# Editing a nanobody against an Actinomycetota thioredoxin

The starting design is a nanobody that sits on thiol reductase thioredoxin from Actinomycetota, mainly through its CDR3 loop, with support from CDR2 and the framework. All structures and outcomes here are computed, so any statement about binding is a prediction from a modelled interface, not a measurement.

Target sequence: MLVFFWSERSGPARRMESLLAHLARKERERLRVRRVDVDASPEVAERFKVEVVPTLVLVKNKQALARLEGRTSAPRIEAMLEPHLPPVLALA

Starting nanobody: QVQLQESGGGLVQAGGSLRLSCAASGSTFGIDVMGWYRQAPGKQRELVAAIYRSGDIEYANSVKGRFTISRDNAANTVYLQMNSLKPEDTAVYYCNVLRNIGAPTYRIYWGQGTQVTVSS

A model of the two together, with the target as the first chain:
Amino acid sequence: MLVFFWSERSGPARRMESLLAHLARKERERLRVRRVDVDASPEVAERFKVEVVPTLVLVKNKQALARLEGRTSAPRIEAMLEPHLPPVLALA
Amino acid sequence: QVQLQESGGGLVQAGGSLRLSCAASGSTFGIDVMGWYRQAPGKQRELVAAIYRSGDIEYANSVKGRFTISRDNAANTVYLQMNSLKPEDTAVYYCNVLRNIGAPTYRIYWGQGTQVTVSS
């Protein structure tokens, strides 16, 4: 599961939301995307030690496997995900 | 690193007033947003008011006309003047600061919270 940590007070997140919506559609069989407002759910942000927004955290079995802090791009997100996603061949 | 010191909470009768203060110290360069959130027992934390370095202000609908947020940029201090208090305003009030560390990237700081209790 990819978790997007953000704050409404930090300004519009429209570019990141568009990137994540695209990835969620592209990888809907291998990846789930969840969004956390750190202002409304500070306990979740504390659990994953998120002190910076925007932050992406890849979570599996309640553990953070990887994270990206700050501005990023689709290629960087995909590079972070690739080692942790199940192979497509296993789905056939 | 930013430290937040909150003050001004307490017990007040309905219709009364309180003024909350939150002073930021330490690495205070780039503080773009200061604000107040509150959390009542069994509820999620909610925005009360936010004030931007530009001077833009945001209020929750439930407090408009009763609460006034202001900031002293030289002192890195945010204030919340709370008038016409109601029992439903009872909550822990948290100071919140967003420090710009390279837009659109922000570091987030929370105060420890101050209790506001409004008796009927």

Numbering is sequential along each chain rather than by an antibody scheme, and residues belong to the nanobody unless marked as the target's.

In CDR3, Tyr106 and Ile108 form backbone hydrogen bonds with target Val53 and Glu51, respectively, and Arg107 makes a salt bridge to that glutamate. In CDR2, Tyr52 and Glu58 hold target Arg9. Framework residues Tyr37 and Trp110 rest on target Asp39, and Arg45 on target Pro42. This is the first working design.

## Round 1: Tyr52Arg + Pro104Leu + Ile108Ser

The combination is predicted to be strongly harmful, and no reliable pose emerges. Arginine replaces a hydrogen-bonding partner of target Arg9 with a like charge. In CDR3, leucine removes the rigid proline beside target Arg71, and serine offers little to pack on target Val38 and Val53. Any of these could contribute.

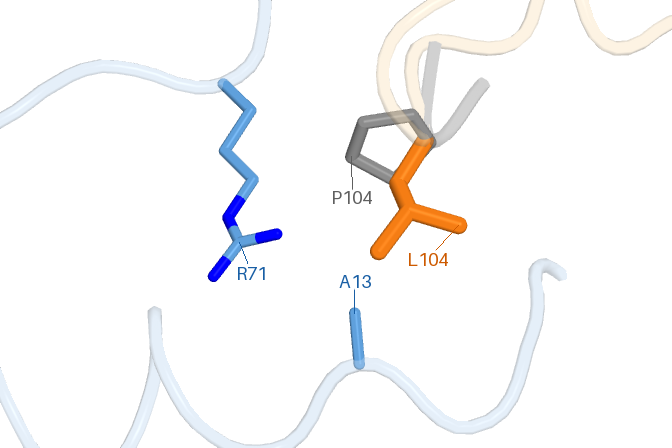
Pro104Leu near target Ala13 and Arg71, with the old side chain gray, the new one orange and target residues blue. The close-ups each come from a single predicted structure, whose polar contacts are dashed; the description keeps to bonds found in a majority of the models.

## Round 2: Tyr52Phe + Glu58Gly + Ile108Leu

These edits are predicted to be harmful, leaving the binder's placement uncertain. Phenylalanine lacks the hydroxyl and glycine the carboxylate, so both CDR2 polar partners of target Arg9 disappear at once. Leucine stays hydrophobic but branches differently, and may fit the target's valines less well.

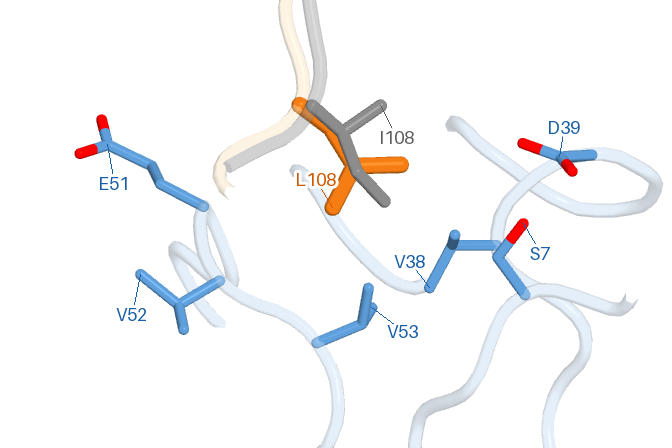
Ile108Leu among target Ser7, Val38, Asp39 and Glu51 to Val53.

## Round 3: Tyr52Val + Leu98Tyr + Tyr106Phe

Here the prediction is strongly harmful, with no dependable model of the complex. Valine cannot reproduce the hydrogen bond from Tyr52 to target Arg9. In CDR3, the larger Tyr98 may crowd target Arg9 and Ser10, while Phe106 keeps the ring that lay on that serine but drops its hydroxyl.

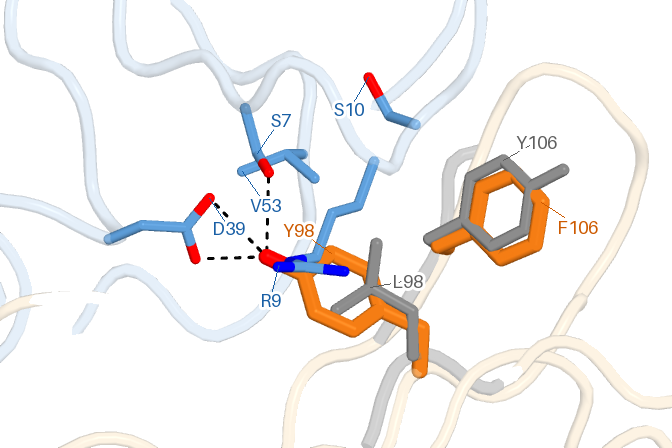
Leu98Tyr and Tyr106Phe with target Ser7, Arg9, Ser10, Asp39 and Val53.

## Round 4: Ile101Phe + Thr105Lys + Ile108Ser

This CDR3 trio is predicted to be very harmful, and its pose is unresolved. Ile101 lay against target Val52 and Thr105 against target Gly70, where bulkier replacements may not fit. As in round 1, Ser108 gives up a hydrophobic side chain, again alongside other edits.

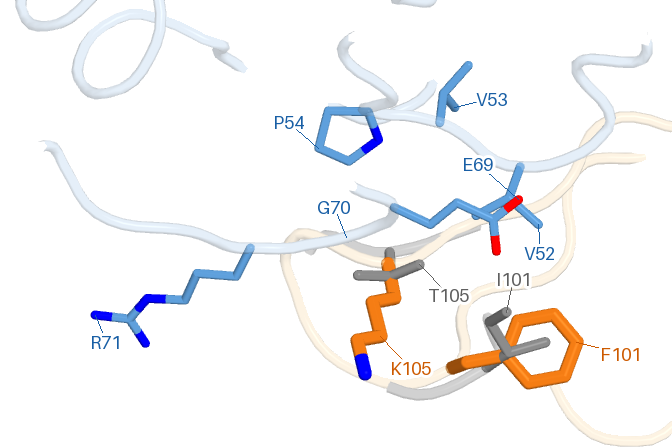
Thr105Lys and Ile101Phe, overlaid on the earlier pose, near target Val52, Gly70 and Arg71.

## Round 5: Val33Glu + Glu58Lys + Arg107Leu

A strongly harmful effect is predicted, and the binder cannot be placed with confidence. Lys58 reverses the charge facing target Arg9, and Leu107 cannot pair with target Glu51. The acid introduced in CDR1, where Val33 only grazed target Arg9, does not appear to make up for two lost salt bridges.

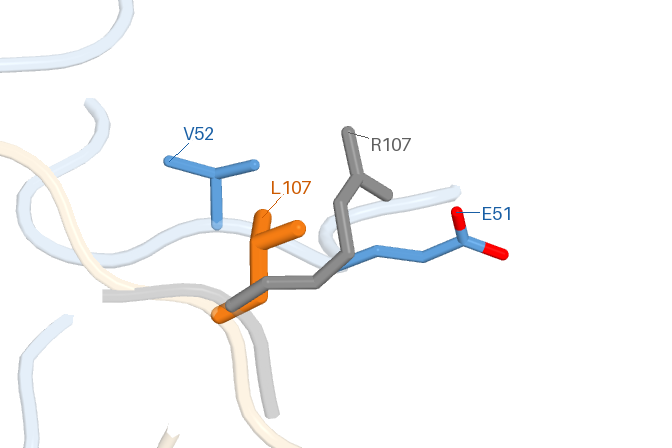
Arg107Leu, overlaid on the earlier pose, beside target Glu51 and Val52.

## Round 6: Glu58Asp + Thr105Ile + Arg107Asn

The set is predicted to be markedly harmful and yields no trustworthy pose. Aspartate keeps the negative charge but may fall short of target Arg9. Isoleucine adds bulk beside target Gly70, and neutral asparagine forfeits the salt bridge to target Glu51.

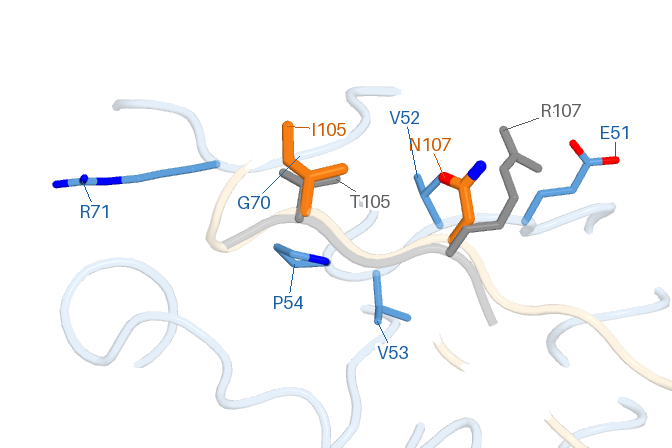
Thr105Ile and Arg107Asn near target Glu51, Val52 and Gly70.

## Round 7: Tyr52Trp + Ala103Tyr + Pro104Arg

Together these are predicted to be helpful, and they enter the working design. Trp52 hydrogen-bonds to the backbone of target Arg9 and packs against that residue, plausibly because its broad ring suits arginine's long side chain.

In CDR3, Tyr103 brushes target Arg71, where alanine had no steady contact. Arg104 trades proline's packing on that arginine for light contacts spread over it and target Gly11, Pro12, Val53 and Pro54. Arg107 also gains packing on target Val52. The credit cannot be divided among the three edits.

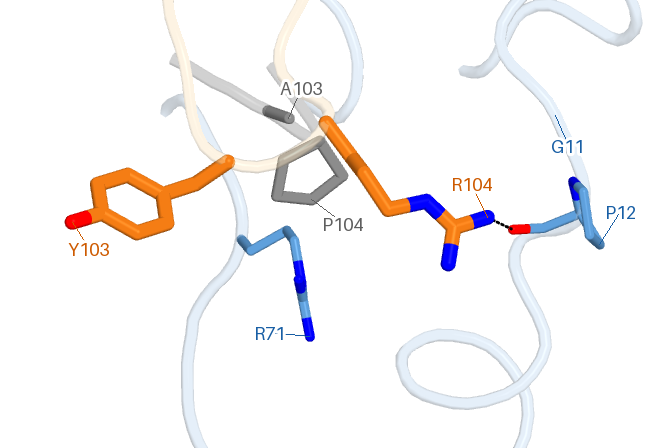
Pro104Arg and Ala103Tyr with target Gly11, Pro12 and Arg71.

## Round 8: Ile101Val + Tyr106Thr

The pair is predicted to be helpful and is carried forward. Thr106 keeps the packing on target Ser10 and the backbone bond to target Val53, and adds a hydrogen bond to the serine. The shorter Val101 leaves target Val52, while Thr105 switches to that valine from target Gly70.

Arg104 gains a backbone bond with target Arg71, and framework Leu47 meets target Arg9, although Leu98 loses target Ser10. The added hydrogen bonds may outweigh the lost packing.

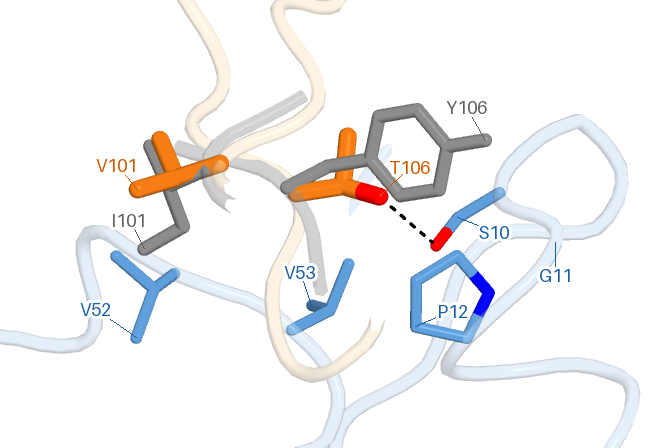
Tyr106Thr and Ile101Val near target Ser10, Val52 and Val53.

## Round 9: Val33Ile + Ala50Thr

Enlarging these CDR1 and CDR2 residues is predicted to be harmful, so the round 8 design stays. Ile33 packs on target Arg9 as valine did, and Thr50, like alanine, only skims it. That arginine gains a hydrogen bond from Asn96 but loses Leu47 and the Glu58 salt bridge, and Thr105 leaves target Val52. The cost seems to lie in disturbed neighbouring contacts.

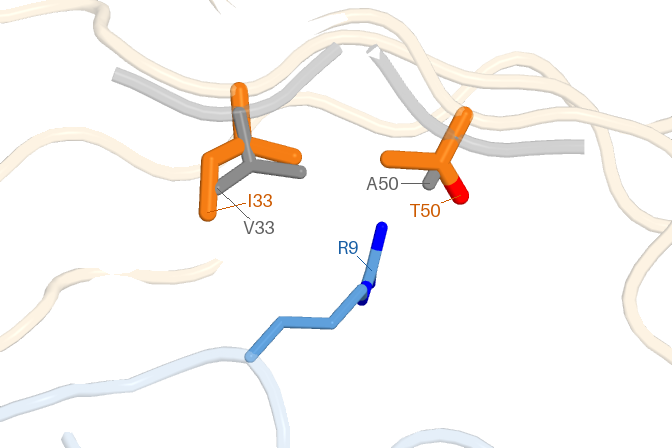
Val33Ile and Ala50Thr around target Arg9.

## Round 10: Trp52Arg + Arg107Tyr + Ile108Arg

This variant's edits are predicted to be severely harmful, with no settled pose. Arg52 puts a positive charge where tryptophan covered target Arg9, Tyr107 cannot form the salt bridge to target Glu51, and Arg108 brings a charge to a site lined by target Val38 and Val53.

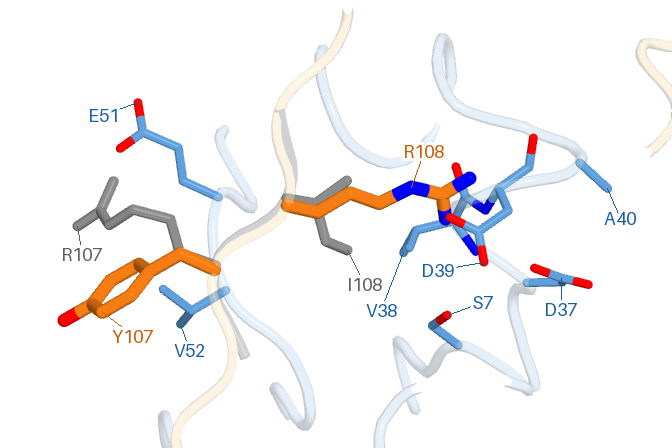
Ile108Arg and Arg107Tyr, overlaid on the earlier pose, near target Val38, Asp39, Glu51 and Val52.

## Round 11: Tyr103Met + Thr106Trp

The predicted effect is strongly harmful, and the complex has no clear arrangement. Methionine replaces a ring that only lightly touched target Pro12 and Arg71. Tryptophan removes the threonine hydroxyl next to target Ser10 and may be too large, even for a site that accepts tyrosine.

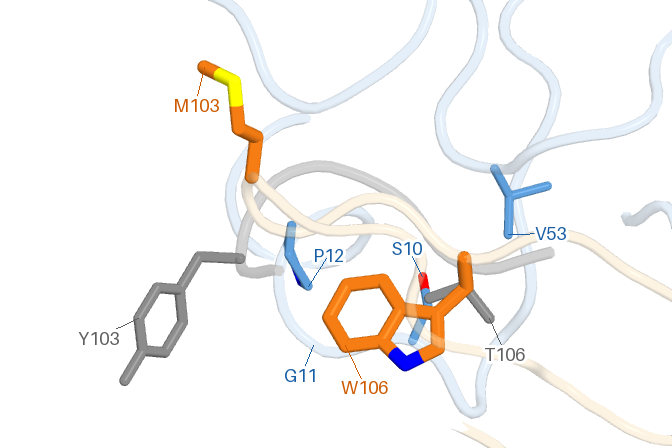
Thr106Trp and Tyr103Met with target Ser10, Gly11, Pro12 and Val53.

## Round 12: Thr105Val + Thr106Pro

Replacing both threonines is predicted to be very harmful, and no convincing pose results. Valine resembles the threonine that packed on target Val52, so proline is the likelier cause. It lacks an amide hydrogen and restricts the main chain just where position 106 pairs with target Val53.

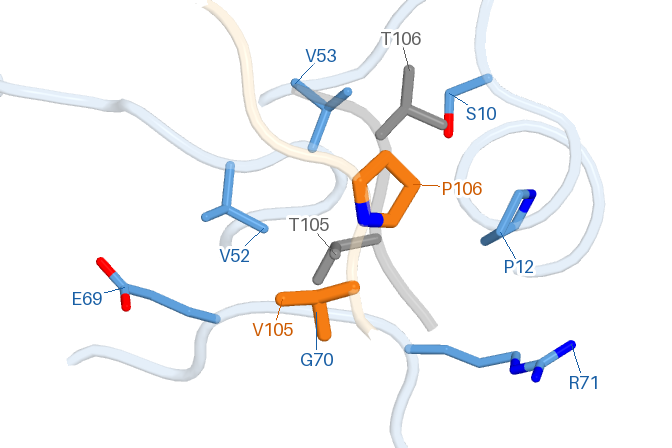
Thr106Pro and Thr105Val near target Ser10, Val52 and Val53.

## Round 13: Ile57Leu + Arg104Leu + Thr106Tyr

These three are predicted to be strongly harmful. Leu104 packs on target Pro12 and Arg71 but loses the hydrogen bonds Arg104 made to the backbone of target Glu69 and Arg71. Tyr106 keeps its backbone pairing but not the hydrogen bond to target Ser10. Position 57, in CDR2, has no steady contact either way.

Leu98 regains target Ser10, while Leu47 and Thr105 lose their packing. Nonpolar contact seems a poor exchange for the lost bonds.

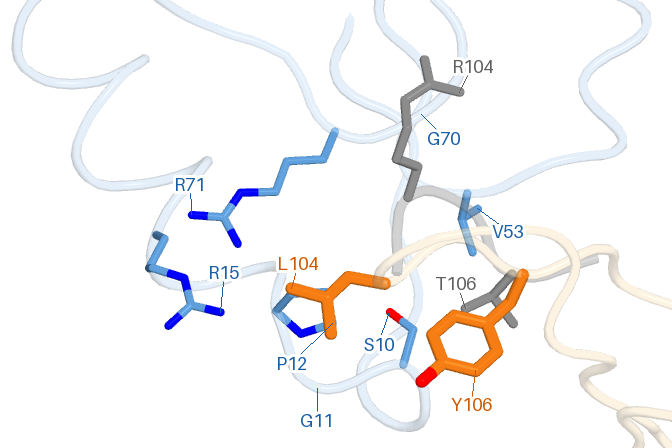
Thr106Tyr and Arg104Leu near target Ser10, Pro12, Val53 and Arg71.

## Round 14: Ala50Leu + Glu58Val + Arg107Leu

The move to hydrophobic side chains is predicted to be highly harmful. Val58 loses the salt bridge to target Arg9, and Leu107 loses the one to target Glu51 while still packing on target Val52. Leu50, Tyr37 and Asn96 now engage target Arg9, but Leu47 and Trp52 stop packing on it, and Tyr37 loses its hydrogen bond to target Asp39. The new contacts apparently do not compensate.

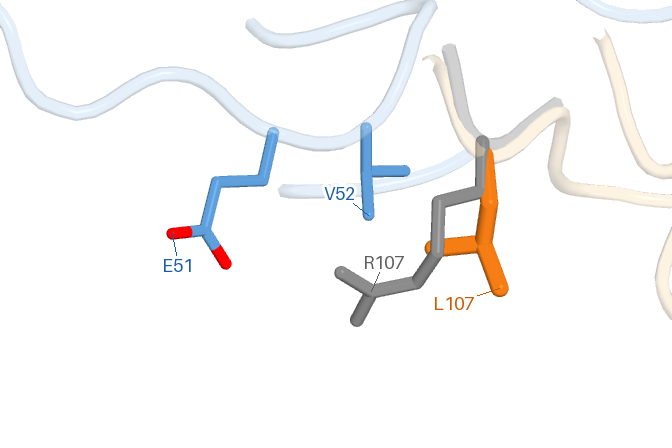
Arg107Leu beside target Glu51 and Val52.

## Round 15: Val33Ile + Ala50Thr + Thr106Tyr

This combination is predicted to be helpful and becomes the working design. The pose shifts: Ile33 reaches target Ser10 as well as Arg9, and Thr50 now packs on that arginine. Tyr106 gives up the hydrogen bond to target Ser10 but keeps its packing and backbone pairing.

In the framework, Tyr37 moves its hydrogen bond to the backbone of target Asp39 and packs on target Pro42, while Arg45 gains a backbone bond to target Glu43. Glu58 and Leu98 lose their salt bridge and packing with target Arg9.

Only Thr106Tyr separates this variant from round 9, so tyrosine is favored in this setting, perhaps because it supports the shifted pose. An edit's value depends on its companions.

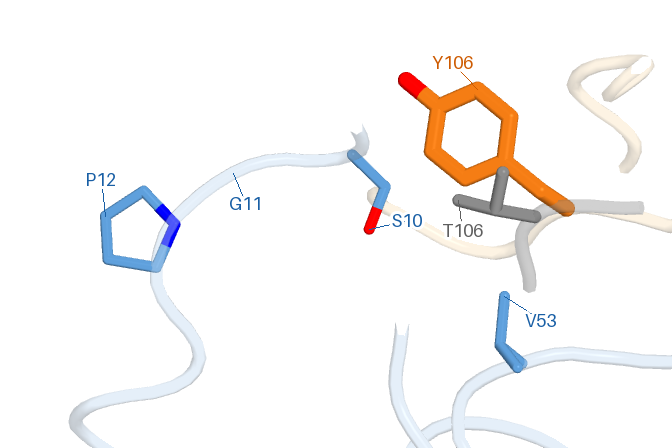
Thr106Tyr with target Ser10, Gly11, Pro12 and Val53.

## Round 16: Tyr103Asp + Arg107Tyr

Both edits together are predicted to be strongly harmful. Asp103 makes only slight contact with target Arg71, on which tyrosine packed, so the opposite charge produces no salt bridge. Tyr107 retains packing on target Val52 but loses the salt bridge to target Glu51. New contacts from Tyr37 to target Arg9 do not seem to offset this.

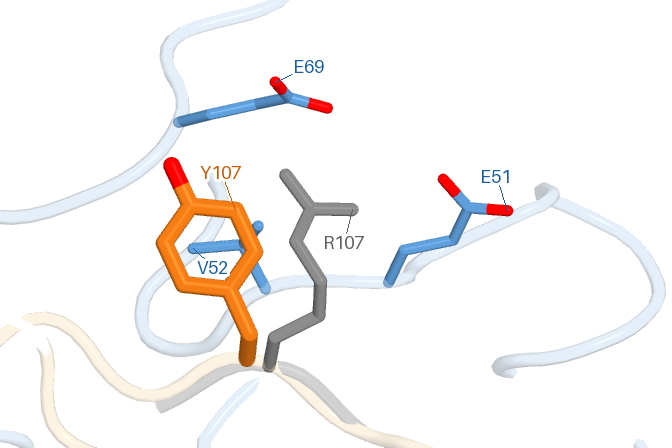
Arg107Tyr near target Glu51, Val52 and Glu69.

## Round 17: Trp52Phe + Leu98Ile + Arg104Gln

The outcome is predicted to be strongly harmful, with the pose left undetermined. Phenylalanine lacks the ring NH that can bond to the backbone of target Arg9. Glutamine removes a like charge near target Arg71 but may not reach the backbone of target Pro12 as Arg104 did. Leu98 only grazed target Ser7 and Arg9, so contacts say little about that edit.

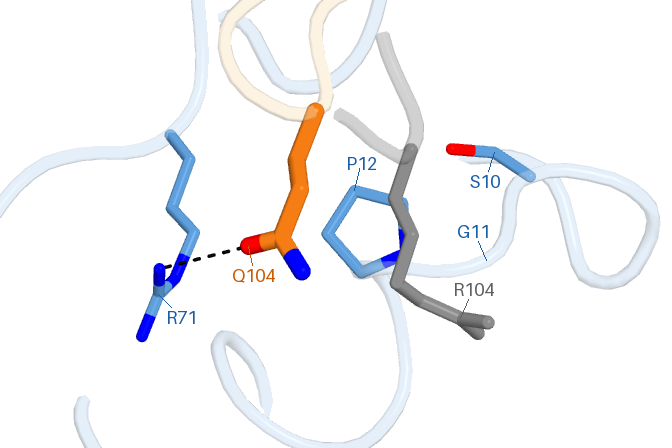
Arg104Gln with target Ser10, Gly11, Pro12 and Arg71.

## The resulting design

The round 15 design is the best overall, with a confidently modelled interface and a large predicted improvement over the start. It carries Val33Ile + Ala50Thr + Tyr52Trp + Ile101Val + Ala103Tyr + Pro104Arg.

Final nanobody: QVQLQESGGGLVQAGGSLRLSCAASGSTFGIDIMGWYRQAPGKQRELVATIWRSGDIEYANSVKGRFTISRDNAANTVYLQMNSLKPEDTAVYYCNVLRNVGYRTYRIYWGQGTQVTVSS

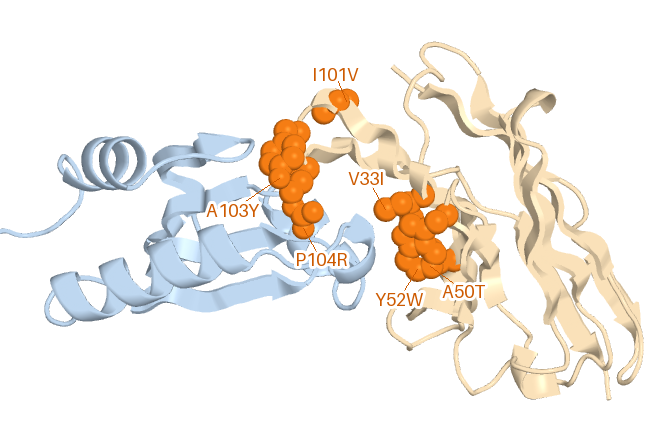
The whole final complex, with the target pale blue, the nanobody pale orange and side chains that differ from the start as orange spheres.

## What the target wants

The predictions favor a CDR3 whose backbone pairs with target Glu51 and Val53, with hydrophobic Ile108 and positively charged Arg107. Every variant replacing either fares worse, though always with other edits present. Position 106 accepts tyrosine or threonine against target Ser10, depending on its surroundings. Near target Pro12 and Arg71, the models favor an aromatic ring at 103 and a long hydrogen-bond donor, arginine, at 104.

Target Arg9 is best served by an enclosure of Trp52, Ile33, Thr50 and Leu47, with a hydrogen bond from Asn96; given these, the Glu58 salt bridge appears dispensable. Framework Tyr37, Arg45 and Trp110 cover target Asp39 to Glu46, where Arg45 forms a salt bridge with Glu46.

The predictions discourage positive charge at 52 or 58, proline or tryptophan at 106, serine or arginine at 108, and any trade of the charge at 107 for packing alone.